# Nanobody mutations at a helical surface of a CheY-like receiver domain

A surface that mixes small nonpolar side chains, glycine backbone and acidic groups poses a problem of fit: a binder must cover the nonpolar patches without burying charges that have no partner. The site studied here was such a surface, on a response regulator receiver domain protein (CheY-like receiver) from Alphaproteobacteria.

Target sequence: MAEEDAPLVLYVEDEPAVLELGVSALEEGGFRVASASTGAGAIRQLETPDAAFAALVTDIDLGDNSSGWEVARRARELFPDLPVVYVSGGSAHEWASRGVPGSVMLTKPFALAQLVVAVSNATLERPGPGG

Starting nanobody (VHH, 117 residues): QVQLVESGGGLVQAGGSLRLSCAASGIISNLLYMAWYRQDPGKQRALVARIMLAGYTRYDDSVKGRFTISRDNAKNTVHLQMNSLKPEDTAVYYCNAFDALEMEHYWGQGTQVTVSS

Predicted structure:
Amino acid sequence: MAEEDAPLVLYVEDEPAVLELGVSALEEGGFRVASASTGAGAIRQLETPDAAFAALVTDIDLGDNSSGWEVARRARELFPDLPVVYVSGGSAHEWASRGVPGSVMLTKPFALAQLVVAVSNATLERPGPGG
Amino acid sequence: QVQLVESGGGLVQAGGSLRLSCAASGIISNLLYMAWYRQDPGKQRALVARIMLAGYTRYDDSVKGRFTISRDNAKNTVHLQMNSLKPEDTAVYYCNAFDALEMEHYWGQGTQVTVSS
Repeated sequence: MAEEDAPLVLYVEDEPAVLELGVSALEEGGFRVASASTGAGAIRQLETPDAAFAALVTDIDLGDNSSGWEVARRARELFPDLPVVYVSGGSAHEWASRGVPGSVMLTKPFALAQLVVAVSNATLERPGPGG
Repeated sequence: QVQLVESGGGLVQAGGSLRLSCAASGIISNLLYMAWYRQDPGKQRALVARIMLAGYTRYDDSVKGRFTISRDNAKNTVHLQMNSLKPEDTAVYYCNAFDALEMEHYWGQGTQVTVSS
């Protein structure tokens, strides 16, 4: 599928079943999705020279020495205006102090529609070129 | 529940133009994208053009440079400007919309476009 103008979302989630469902929902919504199962993997993708993401979706509690807080902070250092959607089961109370400015939080469990709407709204802050 | 109503189809000579329109009505929450598909006899519907709420577009290669998709987000309408029409553009064209909150696709009844040589 050659969707060259489709917005690319970086989705960071260490639980494979949750990642698969979120990726599928976002693709149904017309997004392209790059996925990472660790914070380190996500950061490597963000640091790729031609990286051009429309939004970041990251679980806060990842399965390595990094967290979604760190992934988002690095993303904003590289791309100051990148929209960020955090996903959390247990760290939602820290969002006010640790979340990057203008970010959105989704608390687990969430409906897949909530994810797609959150990402859709995020991309409205960075409208596409129109083709 | 979203209803899609197409208009603007018809018969046109090769080299001519048509403008298809589609209006969404009903309980509308989030039409993440709107699109035009075409259907040829014996085949599945194929994407012609799609436009997302944020303005991202996609075109089938056969229509790039000839067709332009646009939408009015306030009115939940989508248009397909079809220029330099060819006989092979003859098909039934369907409006499609994806509502992200409902995670549902909606389809119009279709409008016939016939391009005579």

All structures and outcomes below were predicted computationally, and none was tested by experiment. Numbering runs sequentially along each chain and follows no antibody scheme.

In the starting model, binder L32 and Y33 in CDR1 lay against target G29. CDR2 reached target E3, P7, G30, F31 and the stretch from T123 to P129, while CDR3 met helical target residues including A25, E28, A113, V116 and V117. Each round mutated the best design so far, called the reference, and was compared with it. All mutations were in the binder.

Round 1. With A54→T in CDR2, the predicted interface was far worse than that of the reference. Binder A54 had rested against target T123 and L124 and formed a backbone hydrogen bond with target G128. The variant could not be placed reliably, so the branched threonine may have fitted this junction poorly. Alanine was kept.

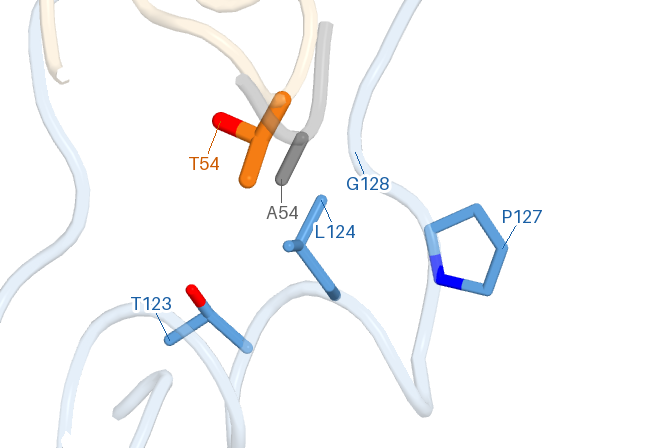
A54→T beside target T123, L124 and G128, with the old side chain in gray, the new one in orange and target residues in blue. These views use one predicted model apiece and draw its polar contacts as dashes; a bond that most other predictions lack is treated as absent in the text.

Round 2. T57→Q in CDR2 was predicted to leave binding about unchanged. Threonine had only grazed target D5, G130 and G131, and glutamine grazed D5 alone. Exchanging polar side chains at the rim apparently mattered little, and the mutation was not adopted.

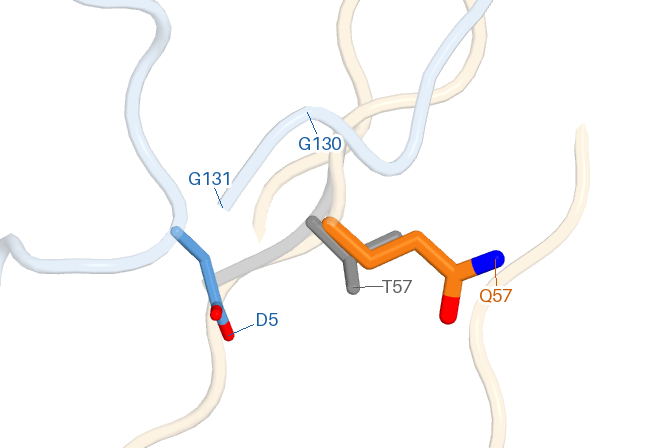
T57→Q with target D5, G130 and G131.

Round 3. Y56→L/M103→R was a large step backward in predicted binding. In CDR2, Y56 had covered target P7, G128 and P129 and hydrogen-bonded to the backbone of target R126. In CDR3, M103 had lain against target A25, A113 and V116. No dependable binding mode emerged, and the pair was dropped. Either the lost ring or a charge facing a nonpolar patch could have been responsible.

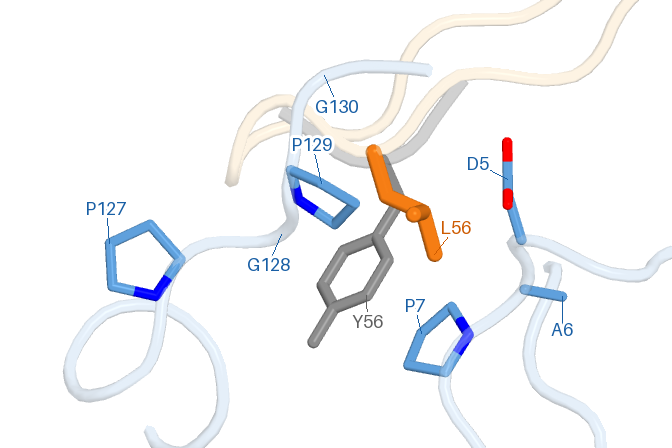
Y56→L, superimposed on the earlier design's pose, with target P7, G128 and P129.

Round 4. After Y56→R, the reference was expected to remain by far the better binder and was retained. The variant had no well-defined placement. A flexible, charged arginine was probably a poor substitute for an aromatic ring against target P7 and P129, even with acidic target D5 nearby.

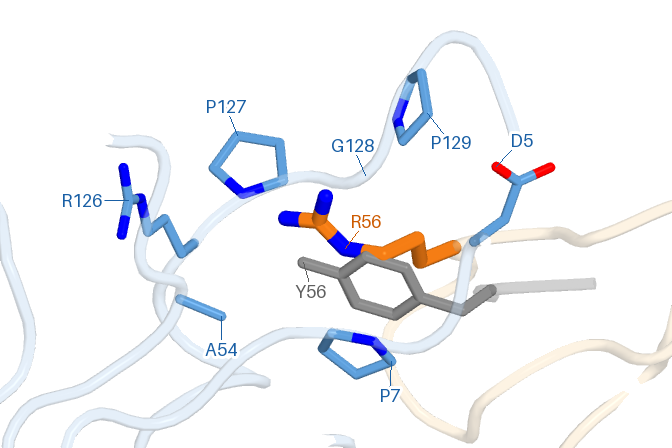
Y56→R with target D5, P7, R126 and P129.

Round 5. L32→I/Y33→I in CDR1 gave a better predicted interface and became the reference. I32 kept the contacts with target G29, F31 and S120, and I33 still met G29. Elsewhere, binder R50 lost its hydrogen bond to the target G30 backbone, and binder A54 eased away from target L124. These contacts did not explain the gain, and neither mutation could be credited alone.

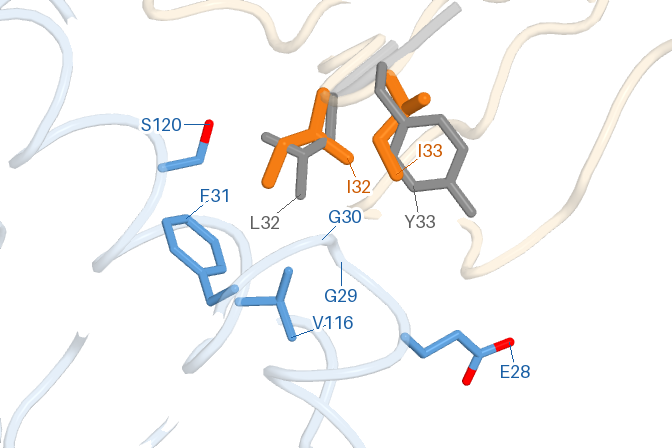
L32→I/Y33→I with target G29, F31 and S120.

Round 6. I33→H/A100→M was predicted to make a much poorer binder and was discarded. I33 had contacted target G29, and A100 in CDR3 had contacted target V116. The variant's position on the target was uncertain. Histidine added polarity and methionine added length, and either might have disturbed a close nonpolar fit.

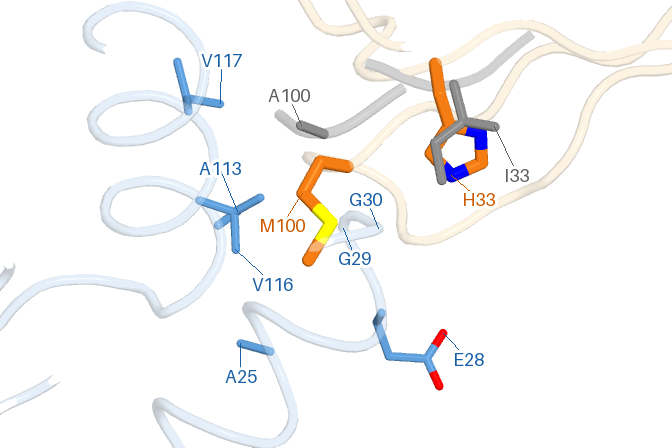
I33→H/A100→M with target E28, G29, A113 and V116.

Round 7. In terms of predicted binding, Y56→W was an improvement, and it was carried forward. Tyrosine had lain against target P7, G128 and P129, whereas tryptophan lay along target D5, A6 and P7. The contact thus moved from the C-terminal tail toward the N-terminal loop. Together with the leucine and arginine variants, this suggested that the surface around target P7 suited a broad aromatic face, as proline rings often do.

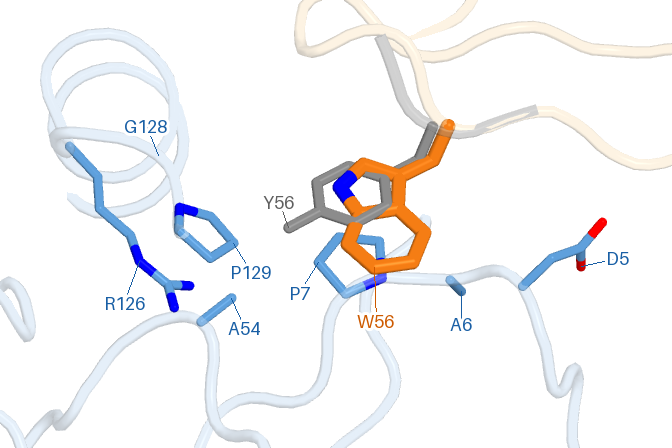
Y56→W with target D5, A6, P7, G128 and P129.

Round 8. With L101→I in CDR3, the reference was computed to be the better binder and stayed in place. Both isomers contacted target V117, and binder A54 gained a contact with target T123, so the contacts offered no clear cause. Branching next to the backbone may have suited the loop less well.

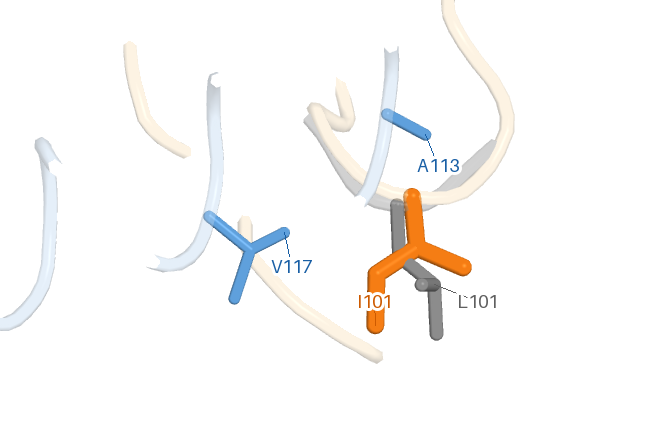
L101→I with target A113 and V117.

Round 9. For A54→N/R58→A in CDR2, the modelled interface was worse than that of the reference. Binder A54 had only brushed target T123 and L124, while asparagine pressed against both and hydrogen-bonded to T123. A58 met target D5 more closely than arginine had, and binder M103 gained target E28. However, binder I32 lost target F31 and binder A100 lost target V116. The added contacts may have come at the expense of nonpolar packing elsewhere, and neither mutation was kept.

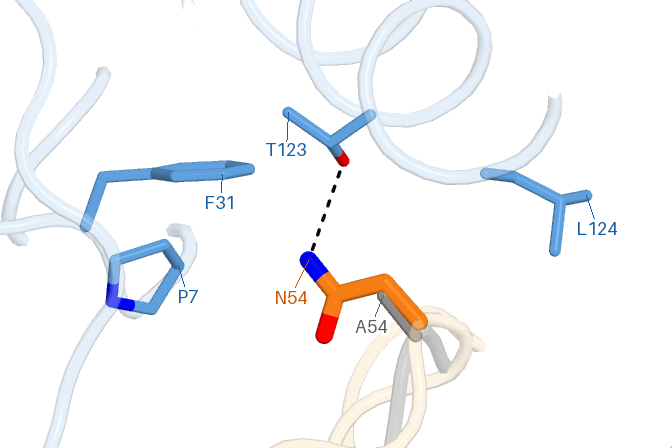
A54→N with target P7, F31, T123 and L124.

Round 10. F98→I in CDR3 was predicted to weaken binding greatly and was rejected. Phenylalanine had covered target E28 and G29, and the variant found no reliable pose. Because glycine leaves the helix backbone exposed, a flat ring probably covered this spot better than a shorter, branched side chain could.

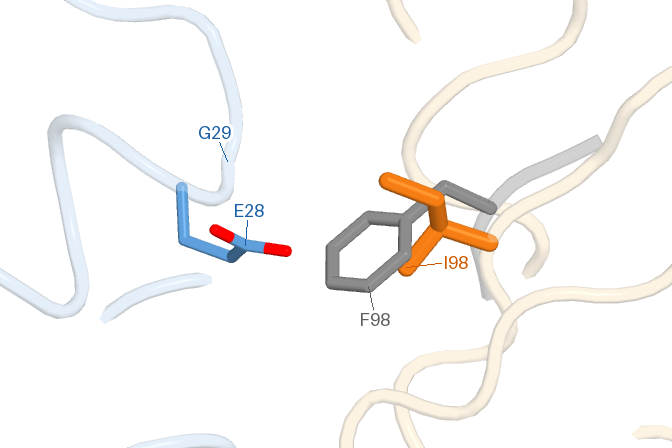
F98→I with target E28 and G29.

Round 11. M103→L was a large setback for predicted binding. Methionine had spanned target A25, A113 and V116, but leucine reached only A113. Since both are nonpolar, the difference probably lay in shape, with the long, unbranched methionine able to bridge two helices. M103 was retained.

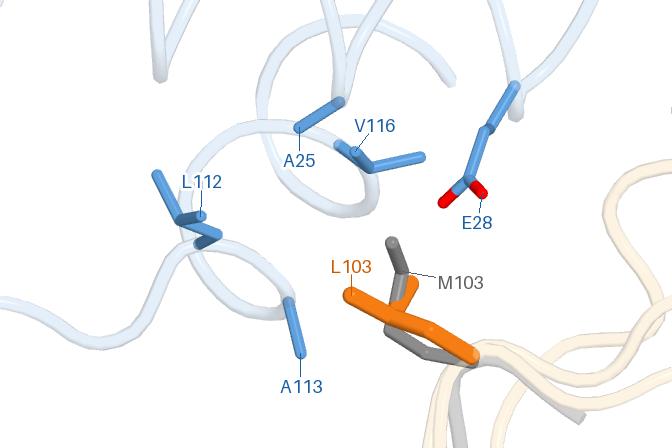
M103→L with target A25, A113 and V116.

Round 12. With L101→A, the variant was expected to outperform the reference as a binder, and it became the new reference. Leucine had rested on target V117, whereas alanine only skimmed A113 and V117. Reduced contact did not itself explain the gain. Taken with the isoleucine result, it suggested that bulk here cost more in crowding or loop strain than the contact repaid.

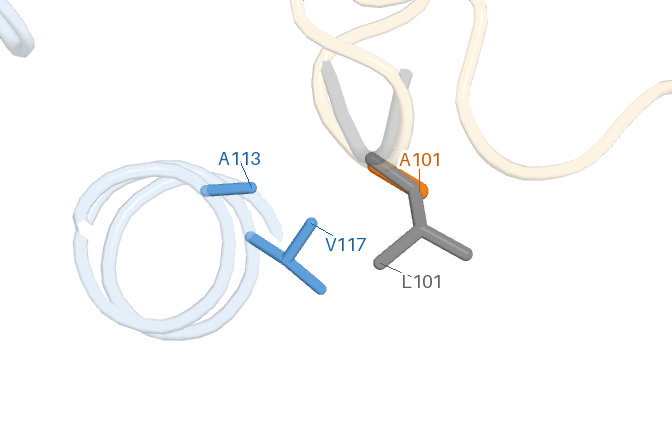
L101→A with target A113 and V117.

Round 13. The interface computed for I32→F/F98→D was far worse, and the reference stood. I32 had contacted target G29, F31 and S120, and F98 had covered target E28 and G29. The variant could not be positioned with confidence. Phenylalanine may have crowded position 32, and aspartate replaced a ring with a negative charge beside acidic target E28, but the two effects were not separated.

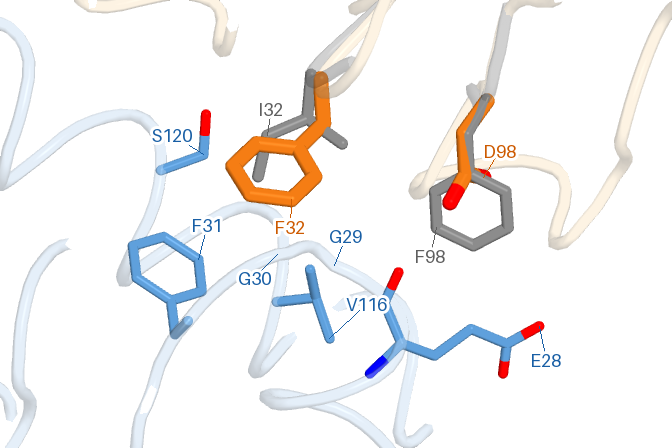
I32→F/F98→D, superimposed on the earlier design's pose, with target E28, G29, F31 and S120.

Round 14. I33→V/A54→T was predicted to yield a far poorer binder and was set aside. The shorter valine kept only a glancing contact with target G29 and G30, where isoleucine had sat firmly on G29. Threonine drew closer than alanine to target T123 and L124 and made a backbone hydrogen bond with G128, while binder R50 lost one to the target D5 backbone. Threonine had also fared badly in round 1, although valine may have contributed here.

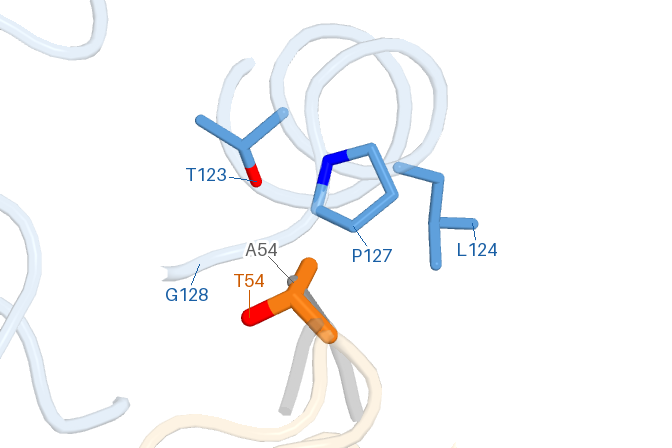
A54→T with target T123, L124, P127 and G128.

Round 15. A54→Y/A100→V amounted to a large loss in predicted binding and was not kept. Binder A54 had lightly touched target T123 and L124, and A100 had sat against target V116. With both alanines enlarged, no trustworthy pose was obtained, which was consistent with limited room at one or both positions.

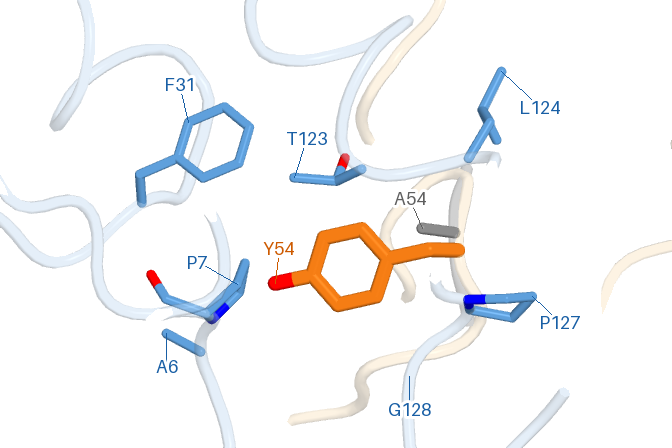
A54→Y, superimposed on the earlier design's pose, with target P7, F31, T123 and L124.

Round 16. Against I32→P, the reference was predicted to bind far better and was retained. Isoleucine had fitted against target G29, F31 and S120, but proline lost F31 and only grazed G29, V116 and S120. Binder N30 exchanged its hydrogen bond with target S120 for one with N121 and gained a contact with V117. Proline's short reach and constrained backbone probably altered how CDR1 sat.

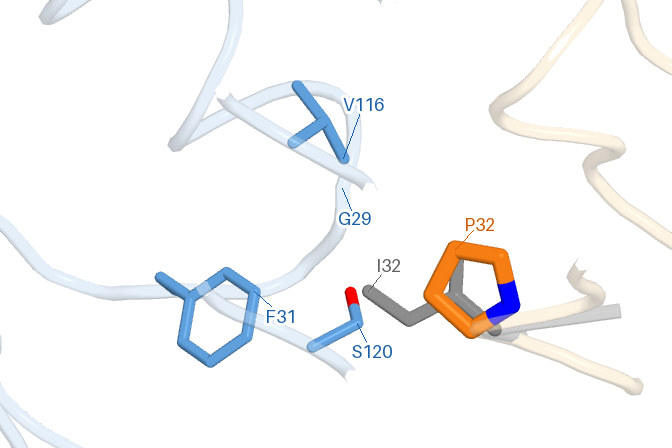
I32→P with target G29, F31, V116 and S120.

Round 17. I32→V/A100→I gave a far worse modelled interface and was discarded. Valine contacted target V116 in place of G29, F31 and S120, while I100 extended beyond target V116 to E28 and A113. The nanobody shifted: binder L53 moved from target L124 to S120, and binder A54 met target F31 and S120. Binder N30 and R50 lost their hydrogen bonds to target S120 and D5, respectively. Less bulk at position 32, more at position 100, or both may have displaced it.

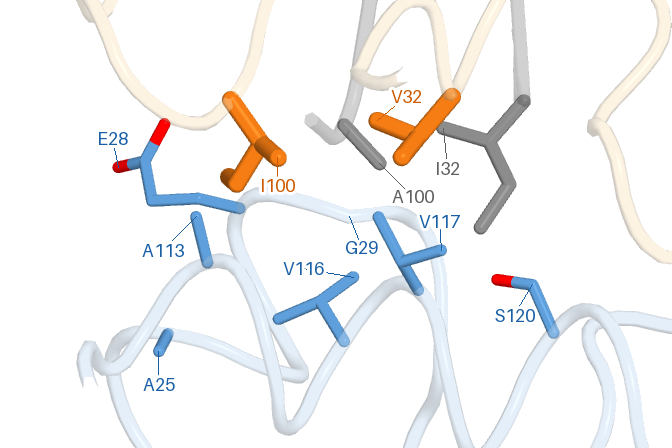
I32→V/A100→I with target E28, G29, A113, V116 and S120.

Round 18. M103→K was predicted to leave a much weaker binder, and methionine stayed. The variant had no reliable placement. Lysine is also long and unbranched, but the nonpolar patch of target A25, A113 and V116 presumably offered its charge no compensation for leaving water.

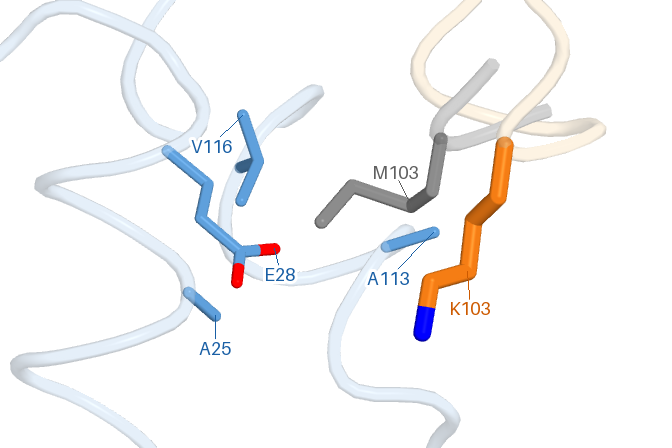
M103→K with target A25, E28, A113 and V116.

The best design came from round 12 and carried L32→I/Y33→I/Y56→W/L101→A. It was predicted to bind far better than the starting nanobody, and its interface was modelled with confidence.

Final sequence: QVQLVESGGGLVQAGGSLRLSCAASGIISNLIIMAWYRQDPGKQRALVARIMLAGWTRYDDSVKGRFTISRDNAKNTVHLQMNSLKPEDTAVYYCNAFDAAEMEHYWGQGTQVTVSS

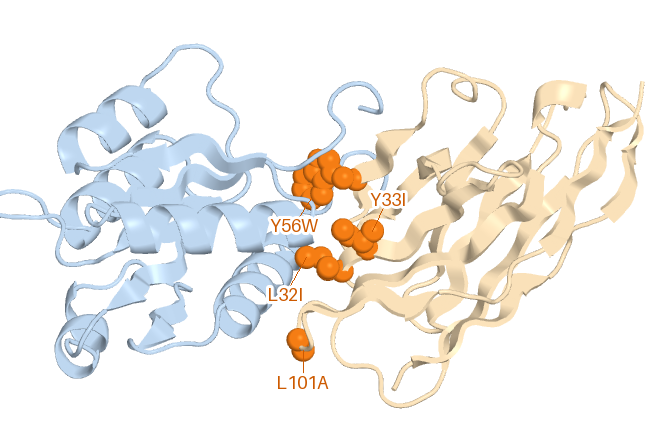
The final complex, with the target in pale blue, the binder in pale orange and the side chains that differ from the start as orange spheres.

Overall, the predictions favored closely fitted nonpolar side chains around target G29 and F31 and on the neighboring helix. Binder I32 and I33, adopted together, both met target G29, and I32 also reached F31 and S120. The preferred residues elsewhere were a flat aromatic ring at binder position 98 over target E28 and G29, an unbranched, uncharged methionine at 103 across target A25, A113 and V116, and tryptophan at 56 along target D5 to P7. Several binder residues that were never varied also took part: M52 against target P7, G30 and F31, L53 against target L124, and N30 and R50 in hydrogen bonds to target S120 and the D5 backbone.

The predictions also favored alanine at binder positions 54, 100 and 101, although position 100 was only changed alongside other mutations. They disfavored charge or branching at 103, loss of the aromatic rings at 56 and 98, and proline at 32. Larger side chains at the alanine positions sometimes added contacts, yet the designs carrying them were predicted to bind less well.